The target was a 3-hydroxyacyl-ACP dehydratase FabZ family protein from Helicobacter.

Target sequence: MKDLDVIKIREYIPLTPPSLMIDFVEEVEIGKYARGYKNFTYTESFFISHFPDDPNVPSGAIIDCMSQMLLMTFLTIDKNKGLMTACLKIDNAEFRQKIMPGDKLNVEARLDSYKRGVAKGSVKGYLHSIAGGGGLACQANFVIVIPKILQQVAPKGKES

Starting binder sequence: MKISIRIYYPPGGPRAYRLIRYAISLLIEAAQNEEITDGELEEIAKRFSKALNAKIYVERNEDGSVIIEIRFERDL

Here is the predicted structure of the unmutated complex.
């Protein structure tokens, strides 16, 4: 799959603005890989109560960019299209560079495993710097589940 | 700096998604700020515990790493 705009992305990810963070998906290798980007602007809602002297993009928004790109690796599987997800774990999250209004975050997600509604993946975000070099700005590992599918295949009668 | 987040029994839906995102963002930012005391960090976590109807634990380790746990009640 190539060049998915937000109309196409919303067929797979059941989120709307301001929750849907990613702007464009350049490539999807179903069940394996996705890449795309988010352009940050100063008019975004998460800047309303932010510090006026340091308007960096909040880490929660960065996490959403990364996790939503990972969603495109497995919500593009036919059975998973449009299903709600829940994030259970975020490991080794690192925020190496401040991201400011006007910046573009390029996001690359790899699906490490997907089994019966449990997705594990690794995501990296790259900032295009003013100095003209690209740089790793953020990364994290995720465990994300599709509760509807997990319930269908889970051992019976167990509470977690 | 390494940040690890665990979310137990998260509720579904777009409102919960946005509020969890906002809580995580502010907790990370506060935990990374050397000018924020542990008491202030606990107060921020307590505020979000009420808003989320969840128990929130945040720990800053000496190596600069941060652990965040958000525990919702099962079967809500």
């Amino acid at each position: 799959m190539k060049d998915l705009d937000v109309i196409k992305i919303r067929e797979y990810i059941p989120l709307t603005p301001p929750s849907l963070m990613i702007d464009f998906v350049e490539e999807v290798e179903i069940g394996k890989y996705a890449r795309g980007y988010k352009n940050f602007t100063y008019t975004e809602s998460f800047f309303i109560s932010h510090f006026p002297d340091d308007p960096n993009v909040p880490s929660g928004a960065i996490i959403d960019c990364m996790s939503q790109m990972l969603l495109m690796t497995f919500l593009t599987i036919d059975k998973n299209k449009g299903l709600m997800t829940a994030c259970l774990k975020i490991d080794n999250a690192e925020f190496r560079q401040k991201i400011m209004p006007g910046d573009k975050l390029n996001v690359e997600a790899r699906l490490d495993s997907y089994k019966r509604g449990v997705a594990k993946g690794s995501v990296k975000g790259y900032l295009h710097s003013i100095a003209g070099g690209g740089g790793l700005a953020c990364q994290a590992n995720f465990v994300i589940v599709i509760p509807k599918i997990l319930q269908q295949v889970a051992p019976k009668g167990k509470e977690s | 700096m390494k940040i690890s987040i665990r979310i137990y029994y998260p509720p579904g839906g777009p409102r919960a998604y946005r509020l969890i995102r906002y809580a995580i963002s502010l907790l990370i930012e506060a935990a990374q700020n050397e000018e924020i005391t542990d008491g202030e960090l606990e107060e921020i976590a307590k505020r979000f515990s009420k808003a989320l109807n969840a128990k929130i634990y945040v720990e800053r380790n000496e190596d600069g790493s941060v652990i965040i746990e958000i525990r919702f009640e099962r079967d809500l």

All structures and binding outcomes were predicted from modeled complexes of target and binder, and none was measured.

## Step 1: positions 2, 3 and 29

Binder lysine 2 was changed to tyrosine, isoleucine 3 to glutamate and glutamate 29 to glutamine. In the binder's first strand, Lys2 had grazed target Asn92 through Glu94, while Ile3 had paired its backbone with target Ala93 and rested against Phe95. Glu29, in the first helix, had brushed target His50.

The predicted grip was greatly loosened, and the starting design remained the parent sequence. No reliable binding arrangement emerged, possibly because a charge at position 3 suited its nonpolar surroundings poorly.

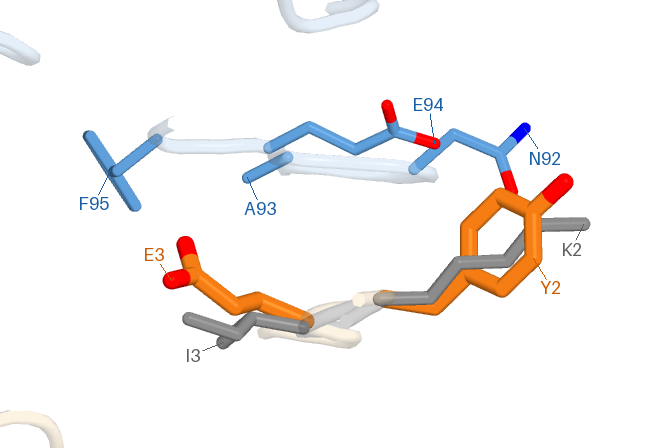
Isoleucine 3 to glutamate and lysine 2 to tyrosine, overlaid on the earlier pose, with old side chains gray, new ones orange and target Asn92 through Phe95 blue. These views use one predicted model apiece and draw its polar contacts as dashes; the discussion ignores those that don't recur across predictions.

## Step 2: position 5

Binder isoleucine 5, which met target Ile90 through backbone hydrogen bonding and packing, was changed to valine. Seemingly, predicted affinity was about that of the parent sequence, which was retained. Val5 preserved both interactions, suggesting that the smaller branched side chain sufficed.

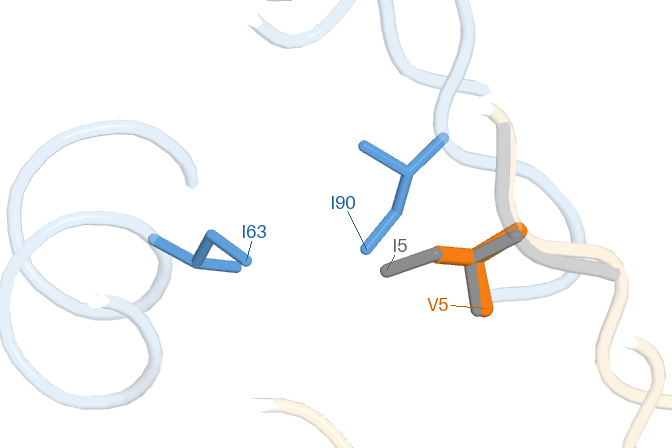
Isoleucine 5 to valine, with target Ile63 and Ile90.

## Step 3: positions 5, 17 and 25

Isoleucine 5 to valine, beside target Ile90, was combined with tyrosine 17 to leucine and serine 25 to methionine in the binder's first helix. Tyr17 had touched target Ser19 and hydrogen-bonded to Asp64 and Gln68; Ser25 had bonded to the target backbone at Ser59 and Gly60.

In silico, affinity declined, and the variant was dropped. Leu17 only skimmed target Met84 through Ala86, while Met25 lay against target Pro58 and Gly60. The new nonpolar contacts probably did not repay the lost hydrogen bonds.

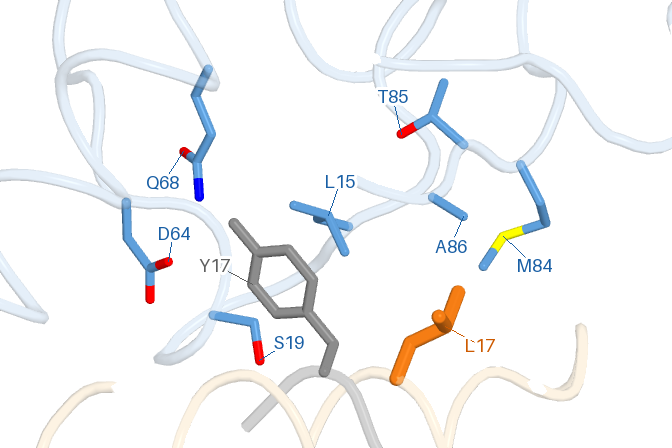
Tyrosine 17 to leucine, with target Ser19, Asp64, Gln68 and Met84 through Ala86.

## Step 4: position 4

Binder serine 4, a strand residue in faint contact with target Ile90 through Asn92, was changed to asparagine. The main finding was a greatly strengthened predicted interaction, and the variant became the parent sequence. Asn4 hydrogen-bonded to the backbone of target Asn92. Its longer amide side chain likely reached where serine could not, reinforcing the strand pairing.

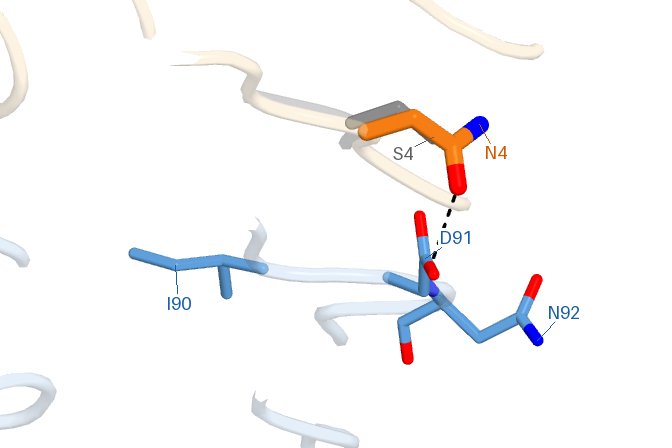
Serine 4 to asparagine, with target Ile90, Asp91 and Asn92.

## Step 5: positions 6 and 7

Binder arginine 6 was changed to glutamate and isoleucine 7 to valine. Arg6 had formed a salt bridge with target Asp91 while lying against the similarly charged Lys89; Ile7 had paired with the backbone of target Leu88.

The variant was predicted to bind far worse and was discarded. Val7 kept the pairing, and Glu6 bridged to target Lys89, but the binder's helix lost packing against target Ser19, Gly60 and Phe95. Attraction to Lys89 apparently could not replace the link to Asp91.

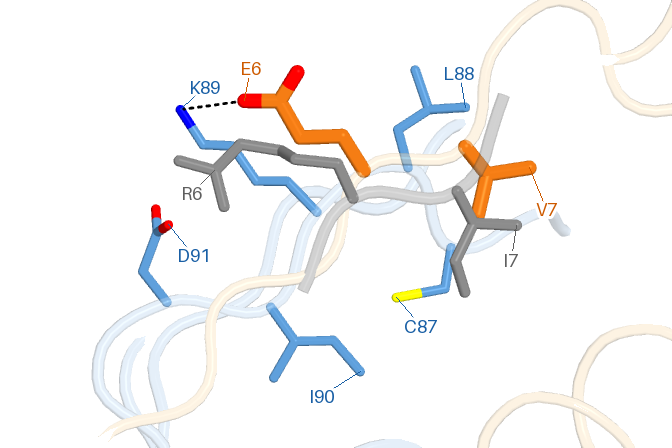
Arginine 6 to glutamate and isoleucine 7 to valine, with target Cys87 through Asp91.

## Step 6: positions 25 and 74

Binder serine 25, hydrogen-bonded to the backbone of target Gly60, was changed to aspartate. Arginine 74, a loop residue grazing target Glu159, was changed to lysine.

Under these substitutions the modeled interface became much weaker, and neither was kept. Asp25 retained the hydrogen bond, Lys74 made no lasting contact, and binder Ile28 lost its packing against target Phe95. A carboxylate in the neighborhood of target Asp64 may have been repelled.

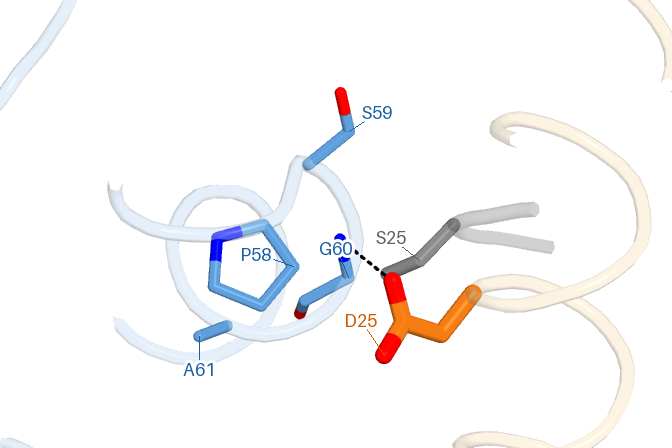
Serine 25 to aspartate, with target Pro58 through Ala61.

## Step 7: positions 5, 32 and 55

The binder was altered by isoleucine 5 to valine, glutamine 32 to alanine and lysine 55 to alanine. Ile5 had contacted target Ile90, helical Gln32 had brushed target Phe95, and Lys55 in the second strand had no stable partner.

The predicted grip was thereby tightened, and all three substitutions were carried forward. Val5 held the same contacts, and neither alanine engaged the target, so the contacts did not explain the gain.

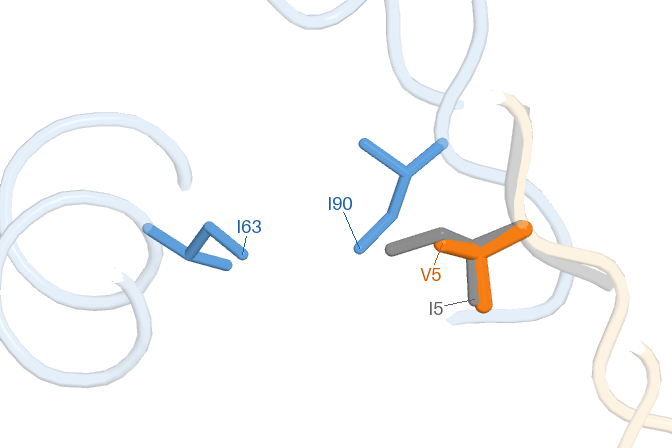
Isoleucine 5 to valine, beside target Ile63 and Ile90.

## Step 8: positions 7 and 17

Binder isoleucine 7, paired with target Leu88, was changed to valine, and tyrosine 17 to isoleucine. Tyr17 had rested against target Leu15 and Ser19 and hydrogen-bonded to Asp64 and Gln68.

Computed affinity appeared far lower, and the parent sequence stood. Val7 added packing against target Leu88, and Ile17 met target Ala86 and Pro147. Giving up polar contact with target Asp64 and Gln68 without a replacement was a plausible cost.

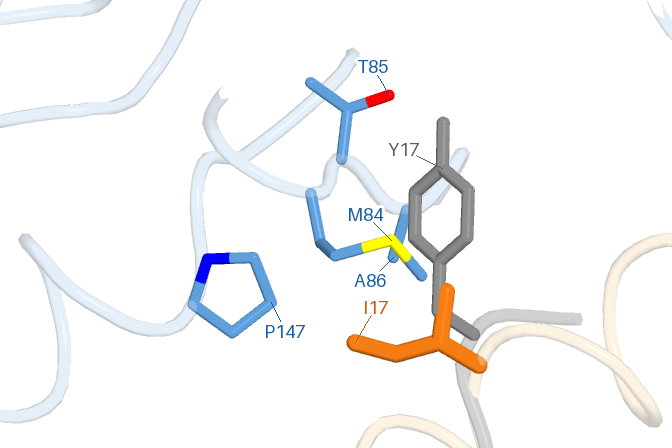
Tyrosine 17 to isoleucine, with the old binder overlaid on the new pose beside target Met84 through Ala86 and Pro147.

## Step 9: positions 12 and 29

Binder glycine 12, in a loop without lasting target contact, was changed to phenylalanine. Glutamate 29, which skimmed target Ser59, was changed to threonine.

In silico, affinity improved, giving a new parent sequence. Phe12 settled against target Ala86 and Pro147, while Thr29 touched target Pro58 and hydrogen-bonded to the Gly60 backbone. The binder shifted: its Tyr17 and Ser25 lost their hydrogen bonds, and Tyr17 reached target Met84. Added nonpolar burial, the new helix anchor or both could have helped.

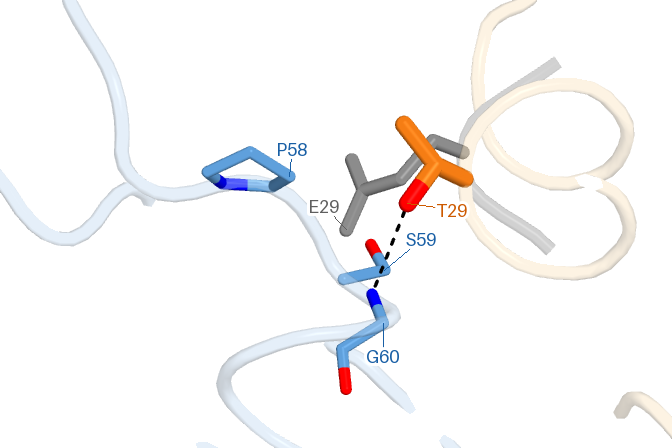
Glutamate 29 to threonine, with the old binder overlaid on the new pose beside target Pro58, Ser59 and Gly60.

## Step 10: positions 6 and 24

Binder arginine 6, the partner of target Asp91, was changed to lysine. Isoleucine 24, a helix residue lightly touching target Ile90, was changed to glutamine.

The net effect was a weaker predicted interaction, and the pair was rejected. Gln24 hydrogen-bonded to the backbone of target Cys87, but Lys6 lay against target Lys89 without bridging to Asp91. Arginine's reach and broad guanidinium group may have mattered beyond its charge, although the substitution was not isolated.

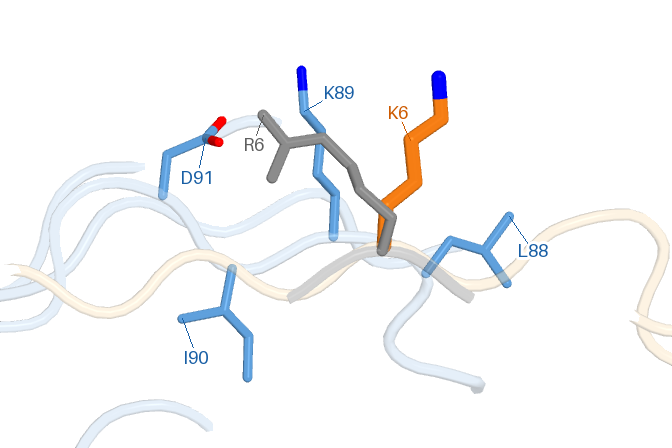
Arginine 6 to lysine, with target Leu88 through Asp91.

## Step 11: positions 3, 7 and 12

Binder isoleucine 3 was changed to alanine, isoleucine 7 to glycine and phenylalanine 12 to valine. Ile3 had paired with target Asn92 and Ala93, and Ile7 with target Leu88; Phe12 had covered target Ala86 and Pro147.

Together these made predicted binding far worse, and none was retained. The binder could not be placed with confidence. All three removed nonpolar surface, and flexible glycine may also have destabilized the strand.

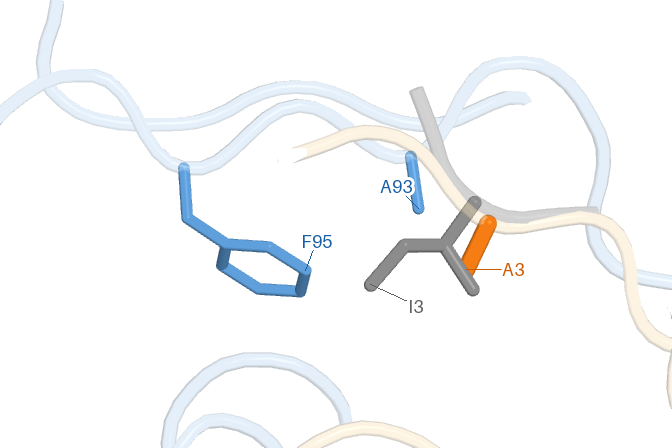
Isoleucine 3 to alanine, with target Ala93 and Phe95.

## Step 12: positions 4, 6 and 12

Binder asparagine 4 was changed to methionine, arginine 6 to tryptophan and phenylalanine 12 to asparagine. The old residues had engaged the target's Asn92 backbone, Asp91, and Ala86 and Pro147, respectively.

With these substitutions the computed interface became much weaker, leaving the parent sequence in place. Met4 lost the hydrogen bond, Trp6 lost the salt bridge, and Asn12 traded packing for a hydrogen bond to target Gln151. Any of these losses could have contributed.

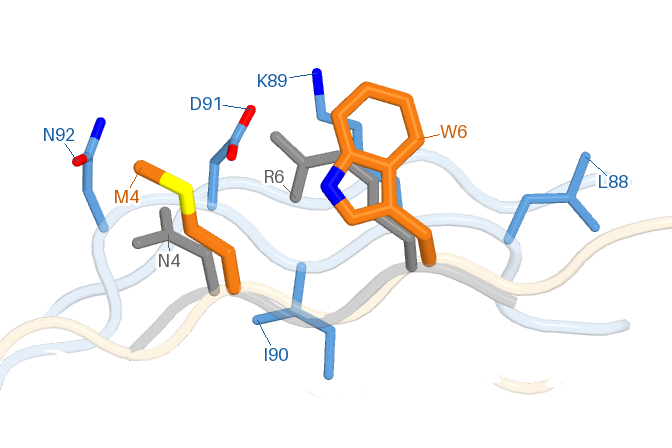
Arginine 6 to tryptophan and asparagine 4 to methionine, with target Leu88 through Asn92.

## Step 13: positions 2 and 33

The binder was altered by lysine 2 to asparagine and asparagine 33 to tyrosine. Lys2 had lain against target Asn92 and Glu94, whereas Asn33, in a loop, had no regular partner.

The predicted grip was loosened, and the variant was set aside. Yet Asn2 hydrogen-bonded to target Asn92 and Glu94, and Tyr33 reached target Phe51. These contacts did not explain the decline, though removing a positive charge beside target Glu94 may have contributed.

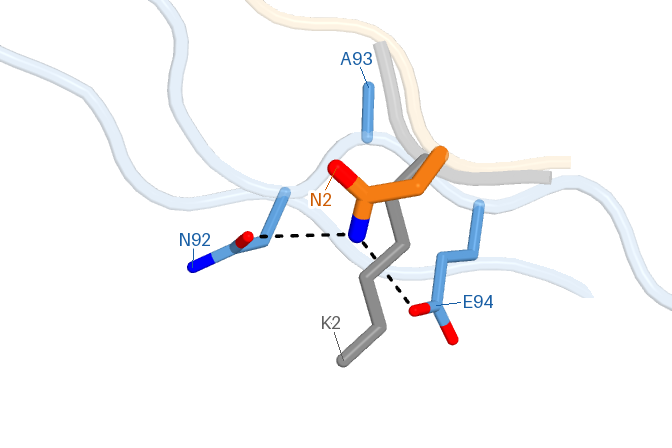
Lysine 2 to asparagine, with target Asn92, Ala93 and Glu94.

## Step 14: positions 17 and 25

Binder tyrosine 17, by then against target Leu15, Met84 and Thr85, was changed to isoleucine. Serine 25, resting on target Gly60, was changed to arginine.

Predicted affinity appeared higher, and both substitutions entered the parent sequence. Ile17 packed against target Met84 and Ala86, while Arg25 lay along target Gly60 and Ala61 and formed a salt bridge with Asp64. Binder Phe12 also reached target Val145 and Leu150. Isoleucine may have been tolerated here, unlike in step 8, because Tyr17 had already lost its hydrogen bonds and Arg25 now engaged target Asp64.

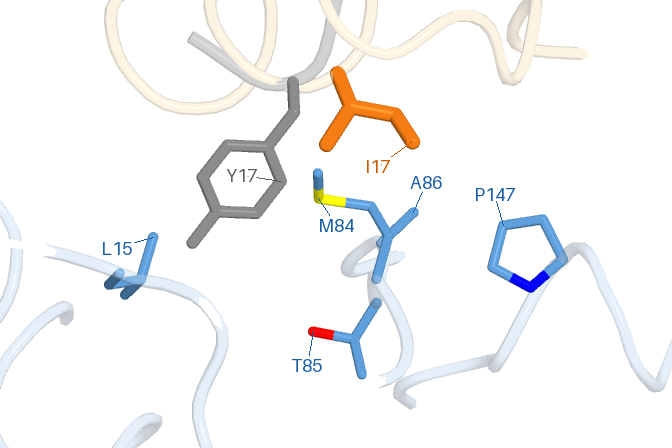
Tyrosine 17 to isoleucine, with target Leu15, Met84 through Ala86 and Pro147.

## Step 15: position 49

Serine 49, in the binder's second helix and without persistent target contact, was changed to alanine. In silico, affinity was on par with the parent sequence, which was kept. Ala49 likewise stayed out of the interface, the likely reason for its indifference.

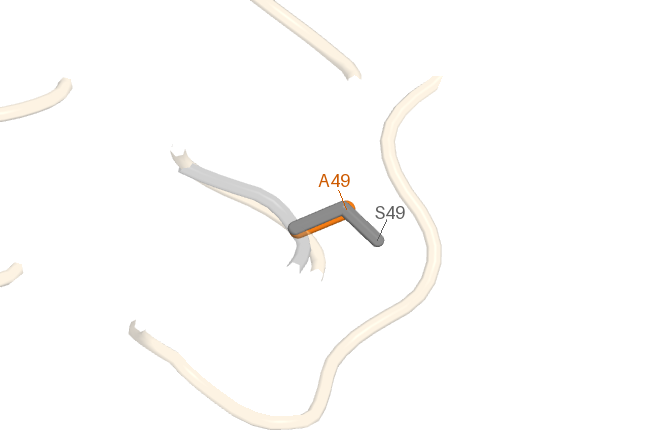
Serine 49 to alanine, with no target residue near enough to draw.

## Step 16: position 7

Binder isoleucine 7, which paired with and leaned against target Leu88, was changed to valine. This left the predicted interaction essentially alone and was not adopted. Val7 preserved both contacts, and binder Arg6 gained a hydrogen bond to the target Ile90 backbone. The declines in steps 5 and 8 therefore probably came from the accompanying substitutions.

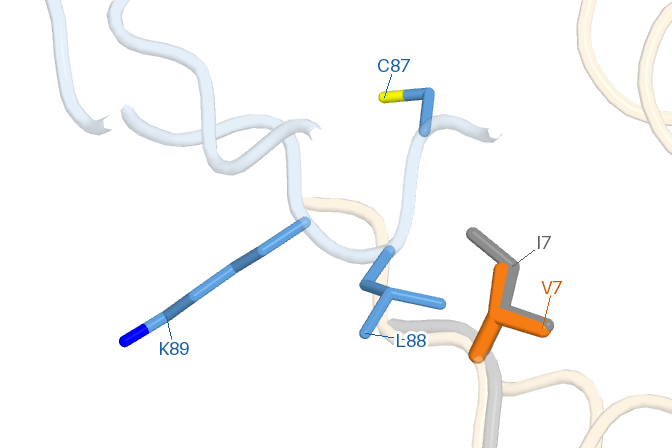
Isoleucine 7 to valine, with target Cys87, Leu88 and Lys89.

## Step 17: position 15

Arginine 15, in the binder's first helix and lacking a stable target partner, was changed to glutamate. The variant was predicted to bind about as well, and the parent sequence stayed. Glu15 was equally unengaged, which presumably made the charge reversal harmless.

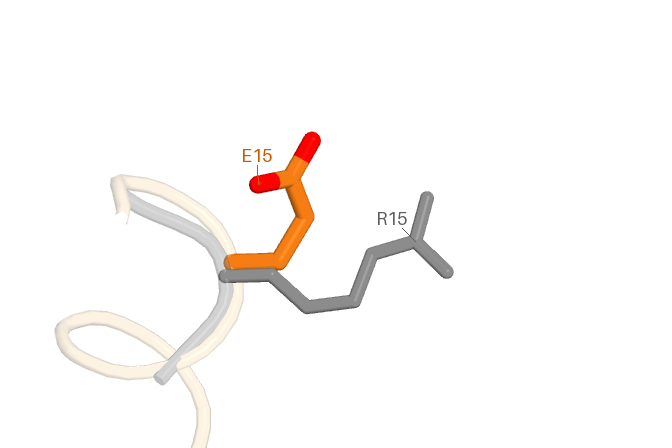
Arginine 15 to glutamate, with no target residue within drawing range.

## Step 18: positions 1, 3 and 75

Binder methionine 1 was changed to glycine, isoleucine 3 to valine and aspartate 75 to glutamine. Met1 had grazed target Ala93 and Glu94, Ile3 had paired with target Asn92 and Ala93, and the loop residue Asp75 had no lasting contact.

The modeled interface became neither appreciably stronger nor weaker, and nothing was carried forward. Val3 kept only the pairing with target Ala93, while binder Ala32 met target Phe95. Valine seemingly supported the strand adequately, and the terminal side chains appeared dispensable.

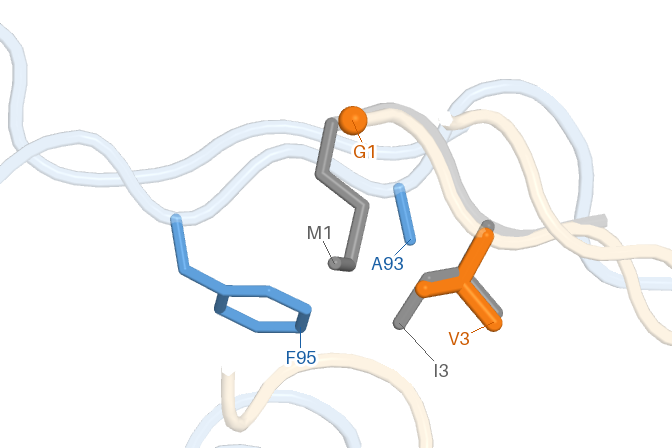
Isoleucine 3 to valine and methionine 1 to glycine, with target Ala93 and Phe95.

## Step 19: positions 3 and 18

The binder was altered by isoleucine 3 to valine and arginine 18 to glutamate. Ile3 had paired with target Asn92 and Ala93; helical Arg18 had not consistently touched the target.

The predicted grip was loosened, and the parent sequence was retained. Val3 maintained the pairing, and Glu18 only brushed target Ser19. Since valine had been tolerated in step 18, Glu18 was the likelier cause, perhaps by making the helix less positive near target Asp64.

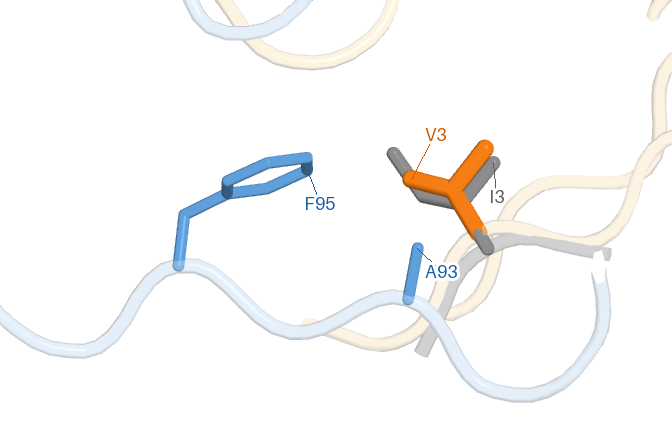
Isoleucine 3 to valine, with target Ala93 and Phe95.

## The resulting design

The best design arose in step 14. It carried serine 4 to asparagine, isoleucine 5 to valine, glycine 12 to phenylalanine, tyrosine 17 to isoleucine, serine 25 to arginine, glutamate 29 to threonine, glutamine 32 to alanine and lysine 55 to alanine. Its interface was modeled with confidence, and its predicted binding far exceeded that of the starting design.

Final binder sequence: MKINVRIYYPPFGPRAIRLIRYAIRLLITAAANEEITDGELEEIAKRFSKALNAAIYVERNEDGSVIIEIRFERDL

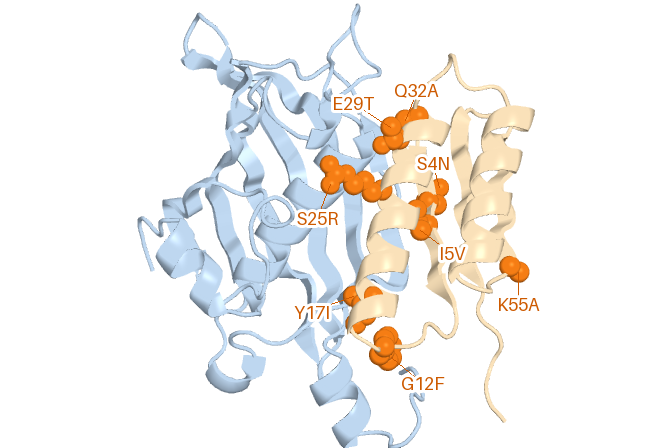
The final complex, with the target pale blue, the binder pale orange and side chains differing from the start as orange spheres.

## What the predictions favored

The predictions favored a binder strand, positions 2 to 7, laid along target Leu88 through Glu94. Branched nonpolar residues, isoleucine or valine, suited positions 3, 5 and 7. Asparagine at 4, bonding to the target Asn92 backbone, gave the only gain traced to a single substitution. Arginine was preferred at 6 opposite target Asp91 and, more tentatively, lysine at 2.

Beyond the strand, they favored phenylalanine at 12 against target Ala86, Val145, Pro147 and Leu150. In the helix, binder Arg21 and Arg25 complemented target Asp64, nonpolar Ile28 covered target Ile63 and Phe95, and the small, polar Thr29 bonded to the target Gly60 backbone. Isoleucine at 17 was favored only in the shifted pose, together with Arg25.

The predictions disfavored variants that put acidic residues at binder positions 3, 6, 18 or 25, stripped bulk from the strand and position 12, or abandoned polar contacts with target Asp64 or Asp91 without replacing them. Each of these cautions was inferred from combined substitutions.